# Nanobody mutations against a VOC domain-containing protein

The nanobody covers a patch of this VOC domain-containing protein where β-strands meet loops. The strands display tyrosine, histidine and leucine among glycines, while the neighbouring loop mixes aspartates with proline, cysteine, methionine and other small or hydrophobic residues.

Target sequence: MAVKPIPEGQHSITPYLGIEGAAKAIEFYKKAFNAVEMFRLEGPDGRVGHAELKIGDSSLMLADPCDMPDSLKATQSIKDPAVGLHLYVEDCDKTYAQAIAAGAKQVTELKDQFYGDRSGALKDPFGNVWFVSTHKEDLSVEEIRARAAKMFAGQ

Starting nanobody: EVQLVESGGGVVQPGRSLRLSCAASGFTFSSFSMHWVRQAPGKGLEWIGNIQSDGDTKYNPSLKSLVTISRDDSTNTLYLQMNSLRAEDTAIYYCARPLIPWSSGFYWGKGTLVTVSS

The predicted pose of the binder on its target:
Amino acid sequence: MAVKPIPEGQHSITPYLGIEGAAKAIEFYKKAFNAVEMFRLEGPDGRVGHAELKIGDSSLMLADPCDMPDSLKATQSIKDPAVGLHLYVEDCDKTYAQAIAAGAKQVTELKDQFYGDRSGALKDPFGNVWFVSTHKEDLSVEEIRARAAKMFAGQ
Amino acid sequence: EVQLVESGGGVVQPGRSLRLSCAASGFTFSSFSMHWVRQAPGKGLEWIGNIQSDGDTKYNPSLKSLVTISRDDSTNTLYLQMNSLRAEDTAIYYCARPLIPWSSGFYWGKGTLVTVSS
Repeated sequence: MAVKPIPEGQHSITPYLGIEGAAKAIEFYKKAFNAVEMFRLEGPDGRVGHAELKIGDSSLMLADPCDMPDSLKATQSIKDPAVGLHLYVEDCDKTYAQAIAAGAKQVTELKDQFYGDRSGALKDPFGNVWFVSTHKEDLSVEEIRARAAKMFAGQ
Repeated sequence: EVQLVESGGGVVQPGRSLRLSCAASGFTFSSFSMHWVRQAPGKGLEWIGNIQSDGDTKYNPSLKSLVTISRDDSTNTLYLQMNSLRAEDTAIYYCARPLIPWSSGFYWGKGTLVTVSS
């Protein structure tokens, strides 16, 4: 049987996070998002050399960064990170509350958004931004644009 | 399975030289860059340098050419030559291989202890 170029259970894009304290982050993601640890490669002195988690149908990869040239830096070392992680779940009210109980902090409150999702934003204890969402309405692009135009016309 | 095993550590007197080895298995050694990293007691990890698959090397400027990294692709072995050892060079020395190029994930060896003591 030939090797699959995209491995079974993976998708074309998978996030890879540099996190100082990755072992603690893995425990947080288990509690907050019901992450399942698929495997971990140990590094020196309790560091995580590499880890793969499953959250819902998707994988999340992470490691403790090393101070090596051309390596991924920790989120904690970036003043204004430009990347957020969007998580679709069956019940975003439950997951949002669960993540806060595990130690995440609210960035935006959970509410029904104009674009058809119920969604809110959290910051995890390591500085990563998460949007926790449940899809509520199947809207066309035209409907979304119309709602957005109406919102901004009142400015 | 990727394995990296360091050897050659031990107690050495200041001013002496020491060569460490890292035996690699479970992957095509000649295709990967390799790194040496050390950790002194009570300190964080300090990058020593790397060697590319083509043999090109780069070093931490603070080590002032006291070290030389080489590789022997025929024996799947990475080397670290250290000269004029000082007490400050007491550390656990690790070899590391990137999981994939430009990745923050690494396979790490178990380390070998070098103690520089009179």

Numbering runs sequentially along each chain, without an antibody scheme. The nanobody's CDR3 lies across target strand residues Y16, L41, G49 and H50 and reaches the target's D64–L72 loop. Its framework meets that loop and the region around target P44. All structures are predicted, and each effect on binding is a computational judgement of the modelled interface rather than a measurement.

## S104F

In CDR3, S104 rests against target L72. Replacing it with phenylalanine is predicted to be neutral. The ring also reaches target Y16, L17 and S71, but added contact need not mean added benefit. The starting design remains the running best.

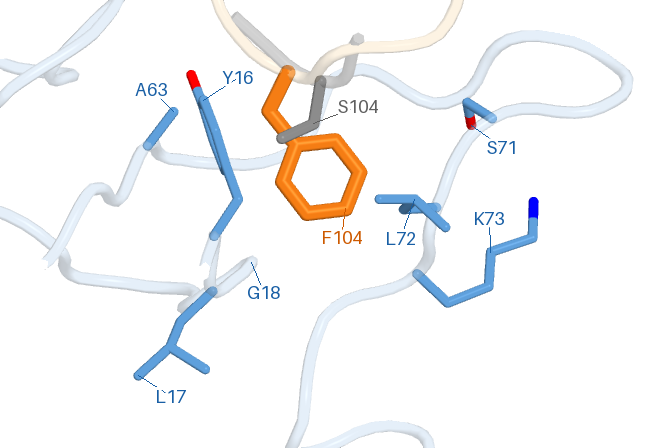
S104F, with the old side chain gray, the new one orange, and target residues including Y16, L17, S71 and L72 blue. Here and below, any dashes link polar atoms that lie close in one sampled model; the text goes by what most predictions agree on, which may be fewer bonds.

## L99Q

This candidate puts glutamine in place of CDR3 residue L99, which touches target H50. Predicted affinity falls sharply. No reliable binding pose emerges, perhaps because an amide is costly to bury without hydrogen-bond partners. Leucine stays.

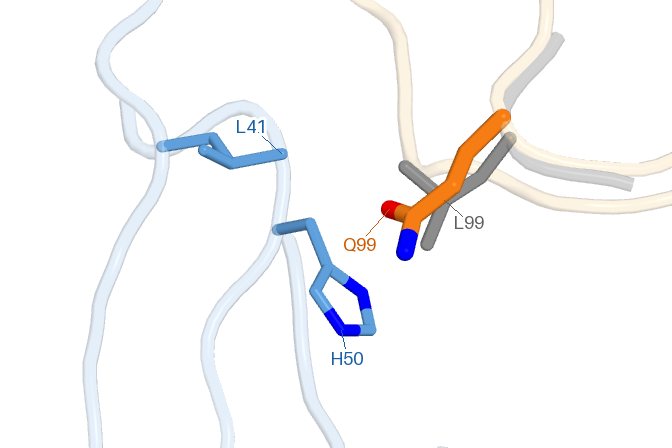
L99Q beside target L41 and H50.

## S104P

Proline now replaces S104, the serine beside target L72. The modelled interface improves, and this candidate becomes the running best.

P104 nestles among target Y16, G18, A63, P65 and L72. Binder G105 loses its backbone hydrogen bond to target Y16, but binder W102 and S103 gain backbone hydrogen bonds to target L72 and S71, respectively. Proline restricts backbone rotation, so it may hold CDR3 in a shape that matches the target loop.

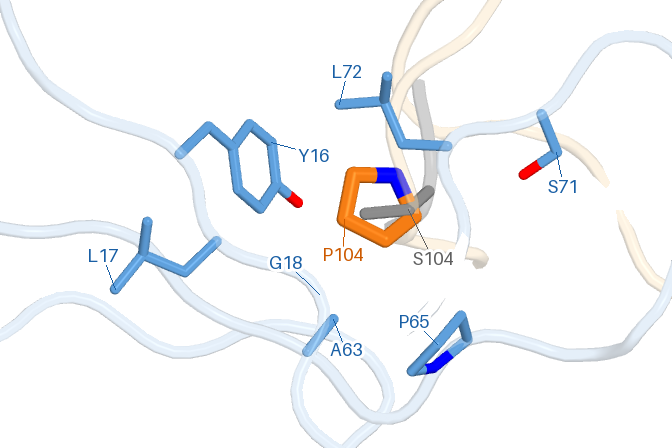
S104P among target Y16, G18, A63, P65 and L72.

## H35V

H35 in CDR1 lies against target M68. Valine here is expected to enhance affinity, and it joins S104P in the running best. V35 keeps the methionine contact, although binder W108 loses touch with target C66. A compact, nonpolar side chain probably suits methionine better than the polar imidazole does.

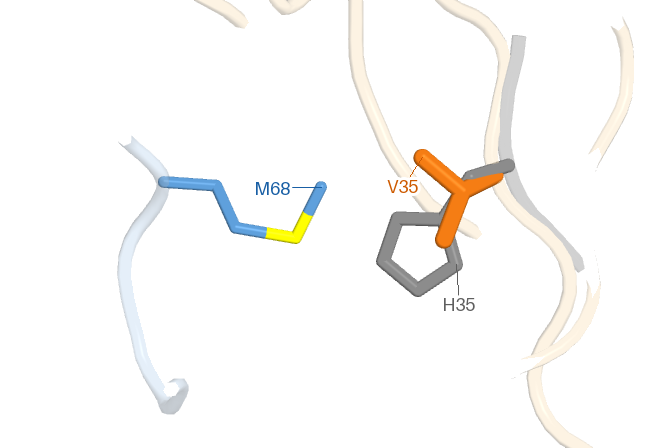
H35V next to target M68.

## F106Y

F106 in CDR3 contacts target M68 and shares a backbone hydrogen bond with target G49. Tyrosine is expected to hurt, so phenylalanine stays. Both interactions survive, and binder Y106 and W108 each gain contact with target C66. These contacts do not explain the decline, though burying the hydroxyl may carry a cost.

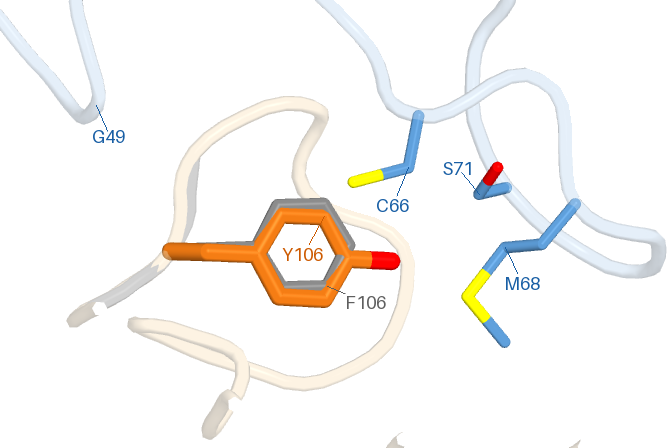
F106Y with target G49, C66, M68 and S71.

## W102I

Isoleucine replaces CDR3 residue W102, which lies along target D70 and S71 and bonds to the backbone of target L72. Predicted affinity falls, and the mutation is dropped. I102 keeps the hydrogen bond and the D70 contact but misses S71, suggesting that it covers too little of the loop.

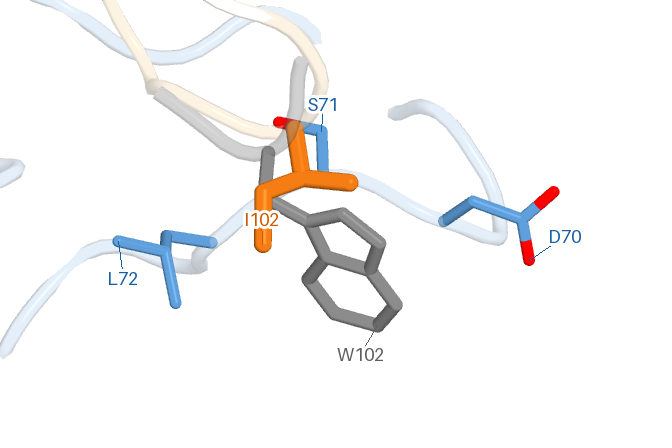
W102I alongside target D70, S71 and L72.

## G105Q

G105 in CDR3 only grazes target Y16, G49 and A63. Glutamine at this position is predicted to be strongly deleterious. The nanobody cannot be placed with confidence, possibly because CDR3 runs too close to the strands to admit a side chain. Glycine is retained.

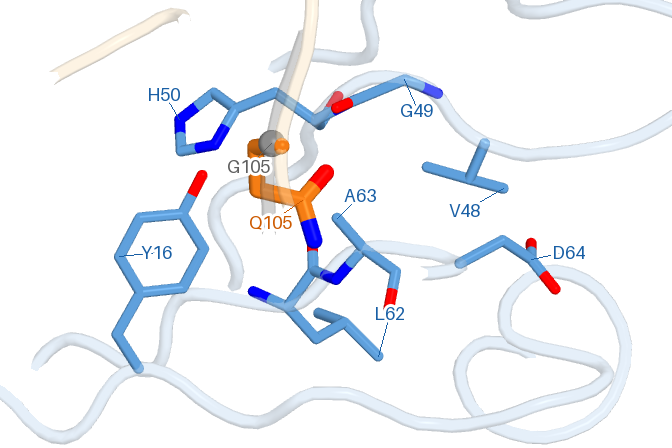
G105Q laid onto the earlier design's pose, near target Y16, G49, H50 and A63.

## W102L

Leucine takes the place of W102 against target D70 and S71. The change is expected to reduce affinity and is set aside. L102 holds on to target D70 and the L72 backbone but loses S71, while binder S103 loses its interactions with target Y16 and S71. The tryptophan may therefore help position its neighbour.

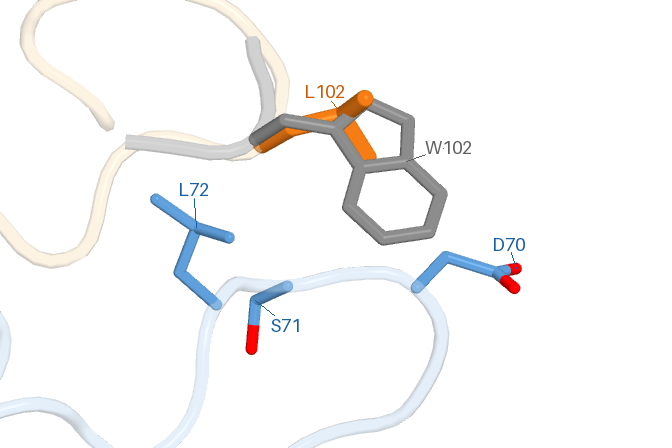
W102L with target D70, S71 and L72.

## W102H

This candidate swaps W102, on target D70–L72, for the smaller aromatic histidine. The modelled interface deteriorates, leaving the running best unchanged. H102 makes no persistent target contact, and binder S103 again lets go of target Y16 and S71. Aromatic character alone appears insufficient.

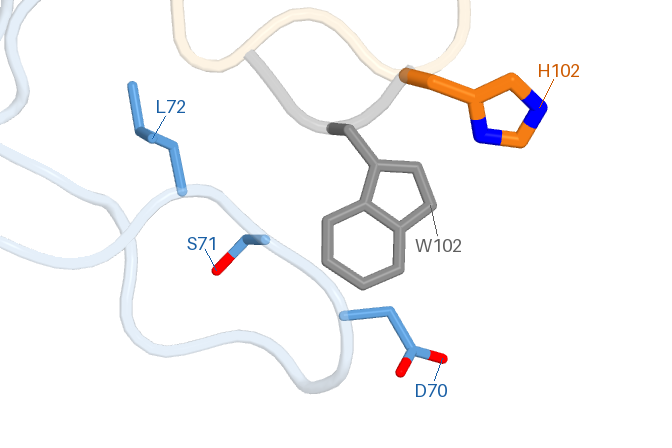
W102H near target D70, S71 and L72.

## G105S

Serine adds a short side chain to G105, which skims target Y16, G49 and A63. Predicted affinity drops steeply, and no dependable pose is found. Even serine may be too large, or CDR3 may need backbone angles that glycine adopts most easily. G105 stays.

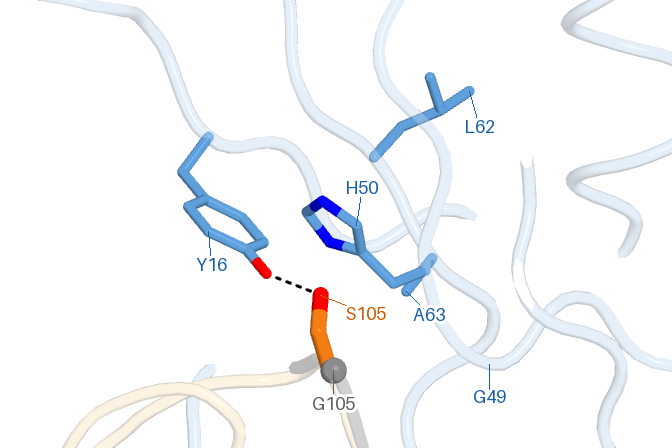
G105S beside target Y16, G49, H50 and A63.

## G105E

Glutamate brings a negative charge to G105, in light contact with the same target strands. It is expected to hurt badly and is not kept. The binding geometry is uncertain, but since uncharged replacements fare similarly, losing glycine probably matters more than adding charge.

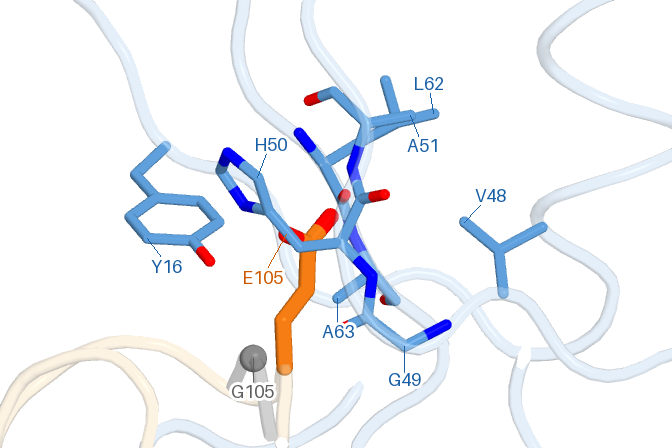
G105E laid onto the earlier design's pose, near target Y16, G49, H50 and A63.

## P104H

Histidine replaces P104, which sits among target Y16, G18, A63, P65 and L72. The modelled interface deteriorates severely, with no trustworthy pose. The mutation may both loosen CDR3 and put a polar ring on a largely nonpolar patch. Proline remains.

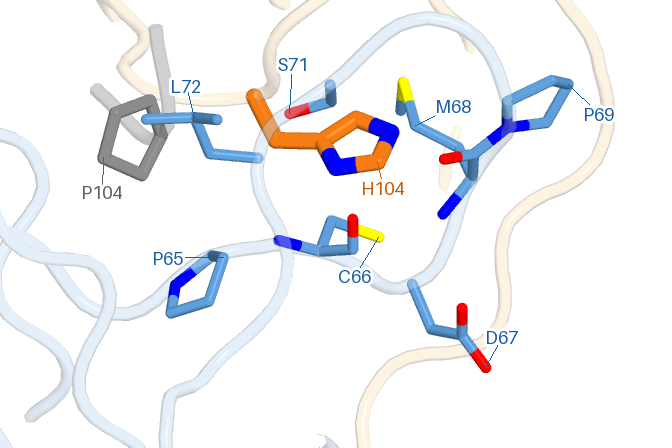
P104H laid onto the earlier design's pose, by target loop residues including P65, M68, S71 and L72.

## L99V

Valine shortens L99, the binder's contact with target H50. Predicted affinity rises, and the running best now carries S104P, H35V and L99V. V99 still touches H50, so the contacts alone do not account for the gain. Unlike glutamine, valine keeps the site nonpolar, and it may fit more easily than leucine.

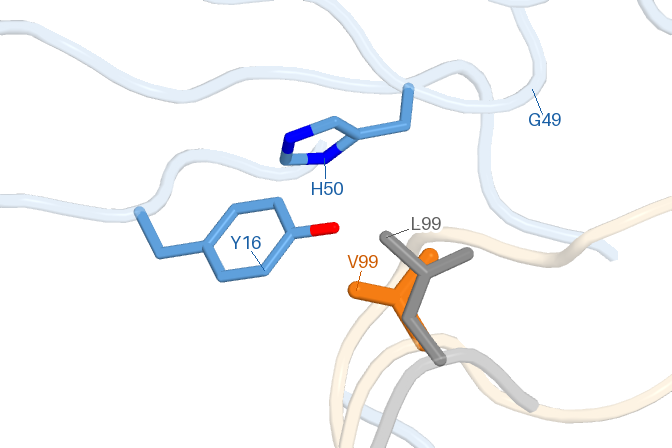
L99V with target Y16, G49 and H50.

## P104N

In the updated running best, P104 meets target Y16, G18, P65 and L72. Asparagine is expected to reduce affinity greatly and is discarded. The complex has no well-defined pose, plausibly because a flexible polar residue supplies neither proline's constraint nor its nonpolar surface.

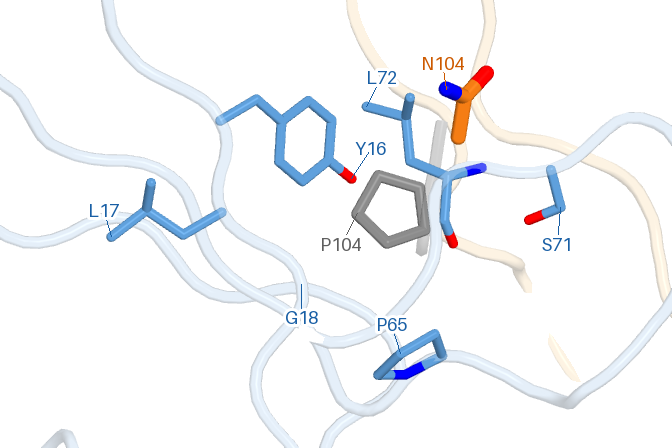
P104N laid onto the earlier design's pose, near target Y16, G18, P65 and L72.

## P104S

This candidate returns P104, between target Y16, G18, P65 and L72, to the starting serine. The reversal is predicted to be highly deleterious, so proline stays.

S104 touches target P65 and hydrogen-bonds to the target L72 backbone, while binder I100 and G105 pick up interactions with target Y16. However, binder W102 and S103 both lose their hold on target S71. This supports the inference that proline organizes the adjoining stretch of CDR3.

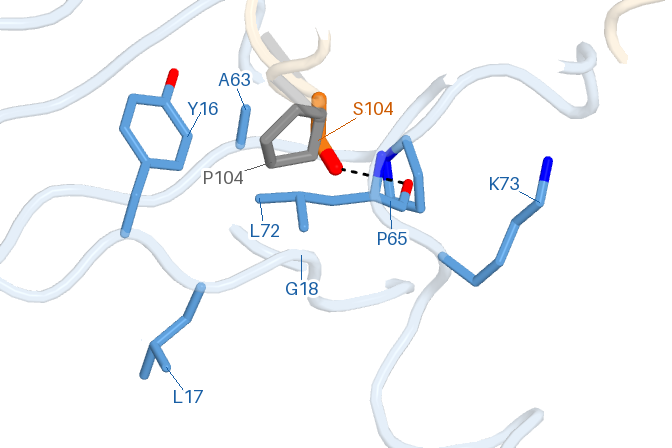
P104S among target Y16, G18, P65 and L72.

## W102K

Lysine puts a positive charge in place of W102, which contacts target D70, S71 and the L72 backbone. Predicted affinity falls a long way, and tryptophan is kept. K102 retains the backbone bond and touches target D70 without forming a salt bridge, but loses S71. Elsewhere, binder I100 gains target Y16 and binder L45 loses target C66. A nearby opposite charge seems a poor substitute for the broad indole ring.

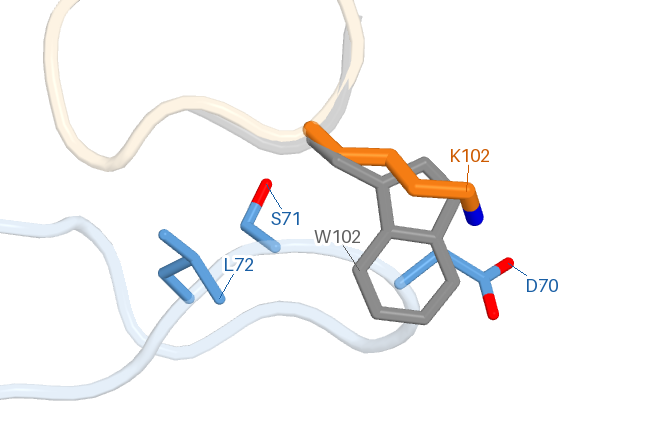
W102K beside target D70, S71 and L72.

## Y107D

Y107 in CDR3 leans on target L41. With aspartate there, the modelled interface deteriorates markedly, and the mutation is rejected. D107 scarcely reaches L41. Binder I100 gains target Y16, but binder L45 and W102 lose target C66 and S71, respectively. A short, charged side chain is probably a poor partner for leucine.

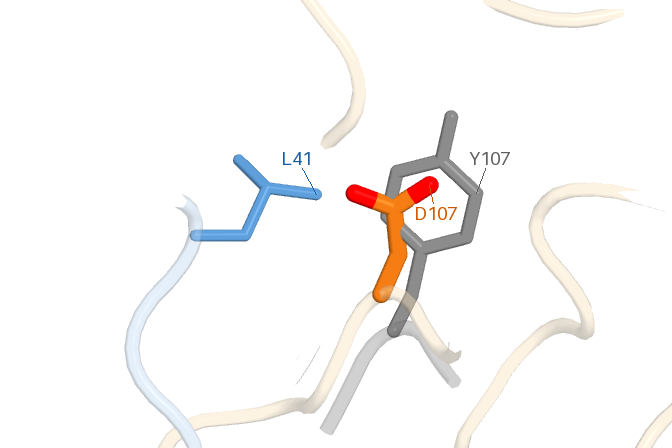
Y107D next to target L41.

## The design carrying H35V, L99V and S104P

The overall best combines these mutations. Its interface is confidently modelled, and its predicted affinity is far above that of the start.

Final nanobody: EVQLVESGGGVVQPGRSLRLSCAASGFTFSSFSMVWVRQAPGKGLEWIGNIQSDGDTKYNPSLKSLVTISRDDSTNTLYLQMNSLRAEDTAIYYCARPVIPWSPGFYWGKGTLVTVSS

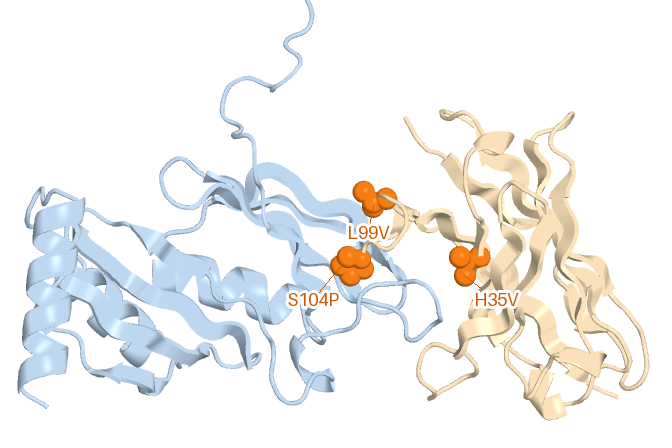
The final complex, with the target pale blue, the binder pale orange, and the side chains from H35V, L99V and S104P as orange spheres.

## What this target wants from a binder

The predictions favor a CDR3 that fits closely against the strands and the adjoining loop. On the binder, that means a broad tryptophan at 102 along target D70–L72, proline at 104 between target Y16 and P65, and glycine at 105. Phenylalanine at 106 and tyrosine at 107 supply aromatic partners for target M68 and L41, while compact valines are preferred at 35 and 99, facing target M68 and H50.

Other binder residues contribute modelled contacts but are not varied here. V37, L45, W47, Y94 and W108 cover the surface around target P44, C66 and M68. Binder Q39 hydrogen-bonds to target D45, and binder K58 forms a salt bridge with target D70.

The predictions argue against adding a side chain at 105, shrinking the one at 102, placing polar residues at 99 or 104, adding a hydroxyl at 106, or putting aspartate at 107. They appear to reward shape and backbone fit more than extra contacts alone.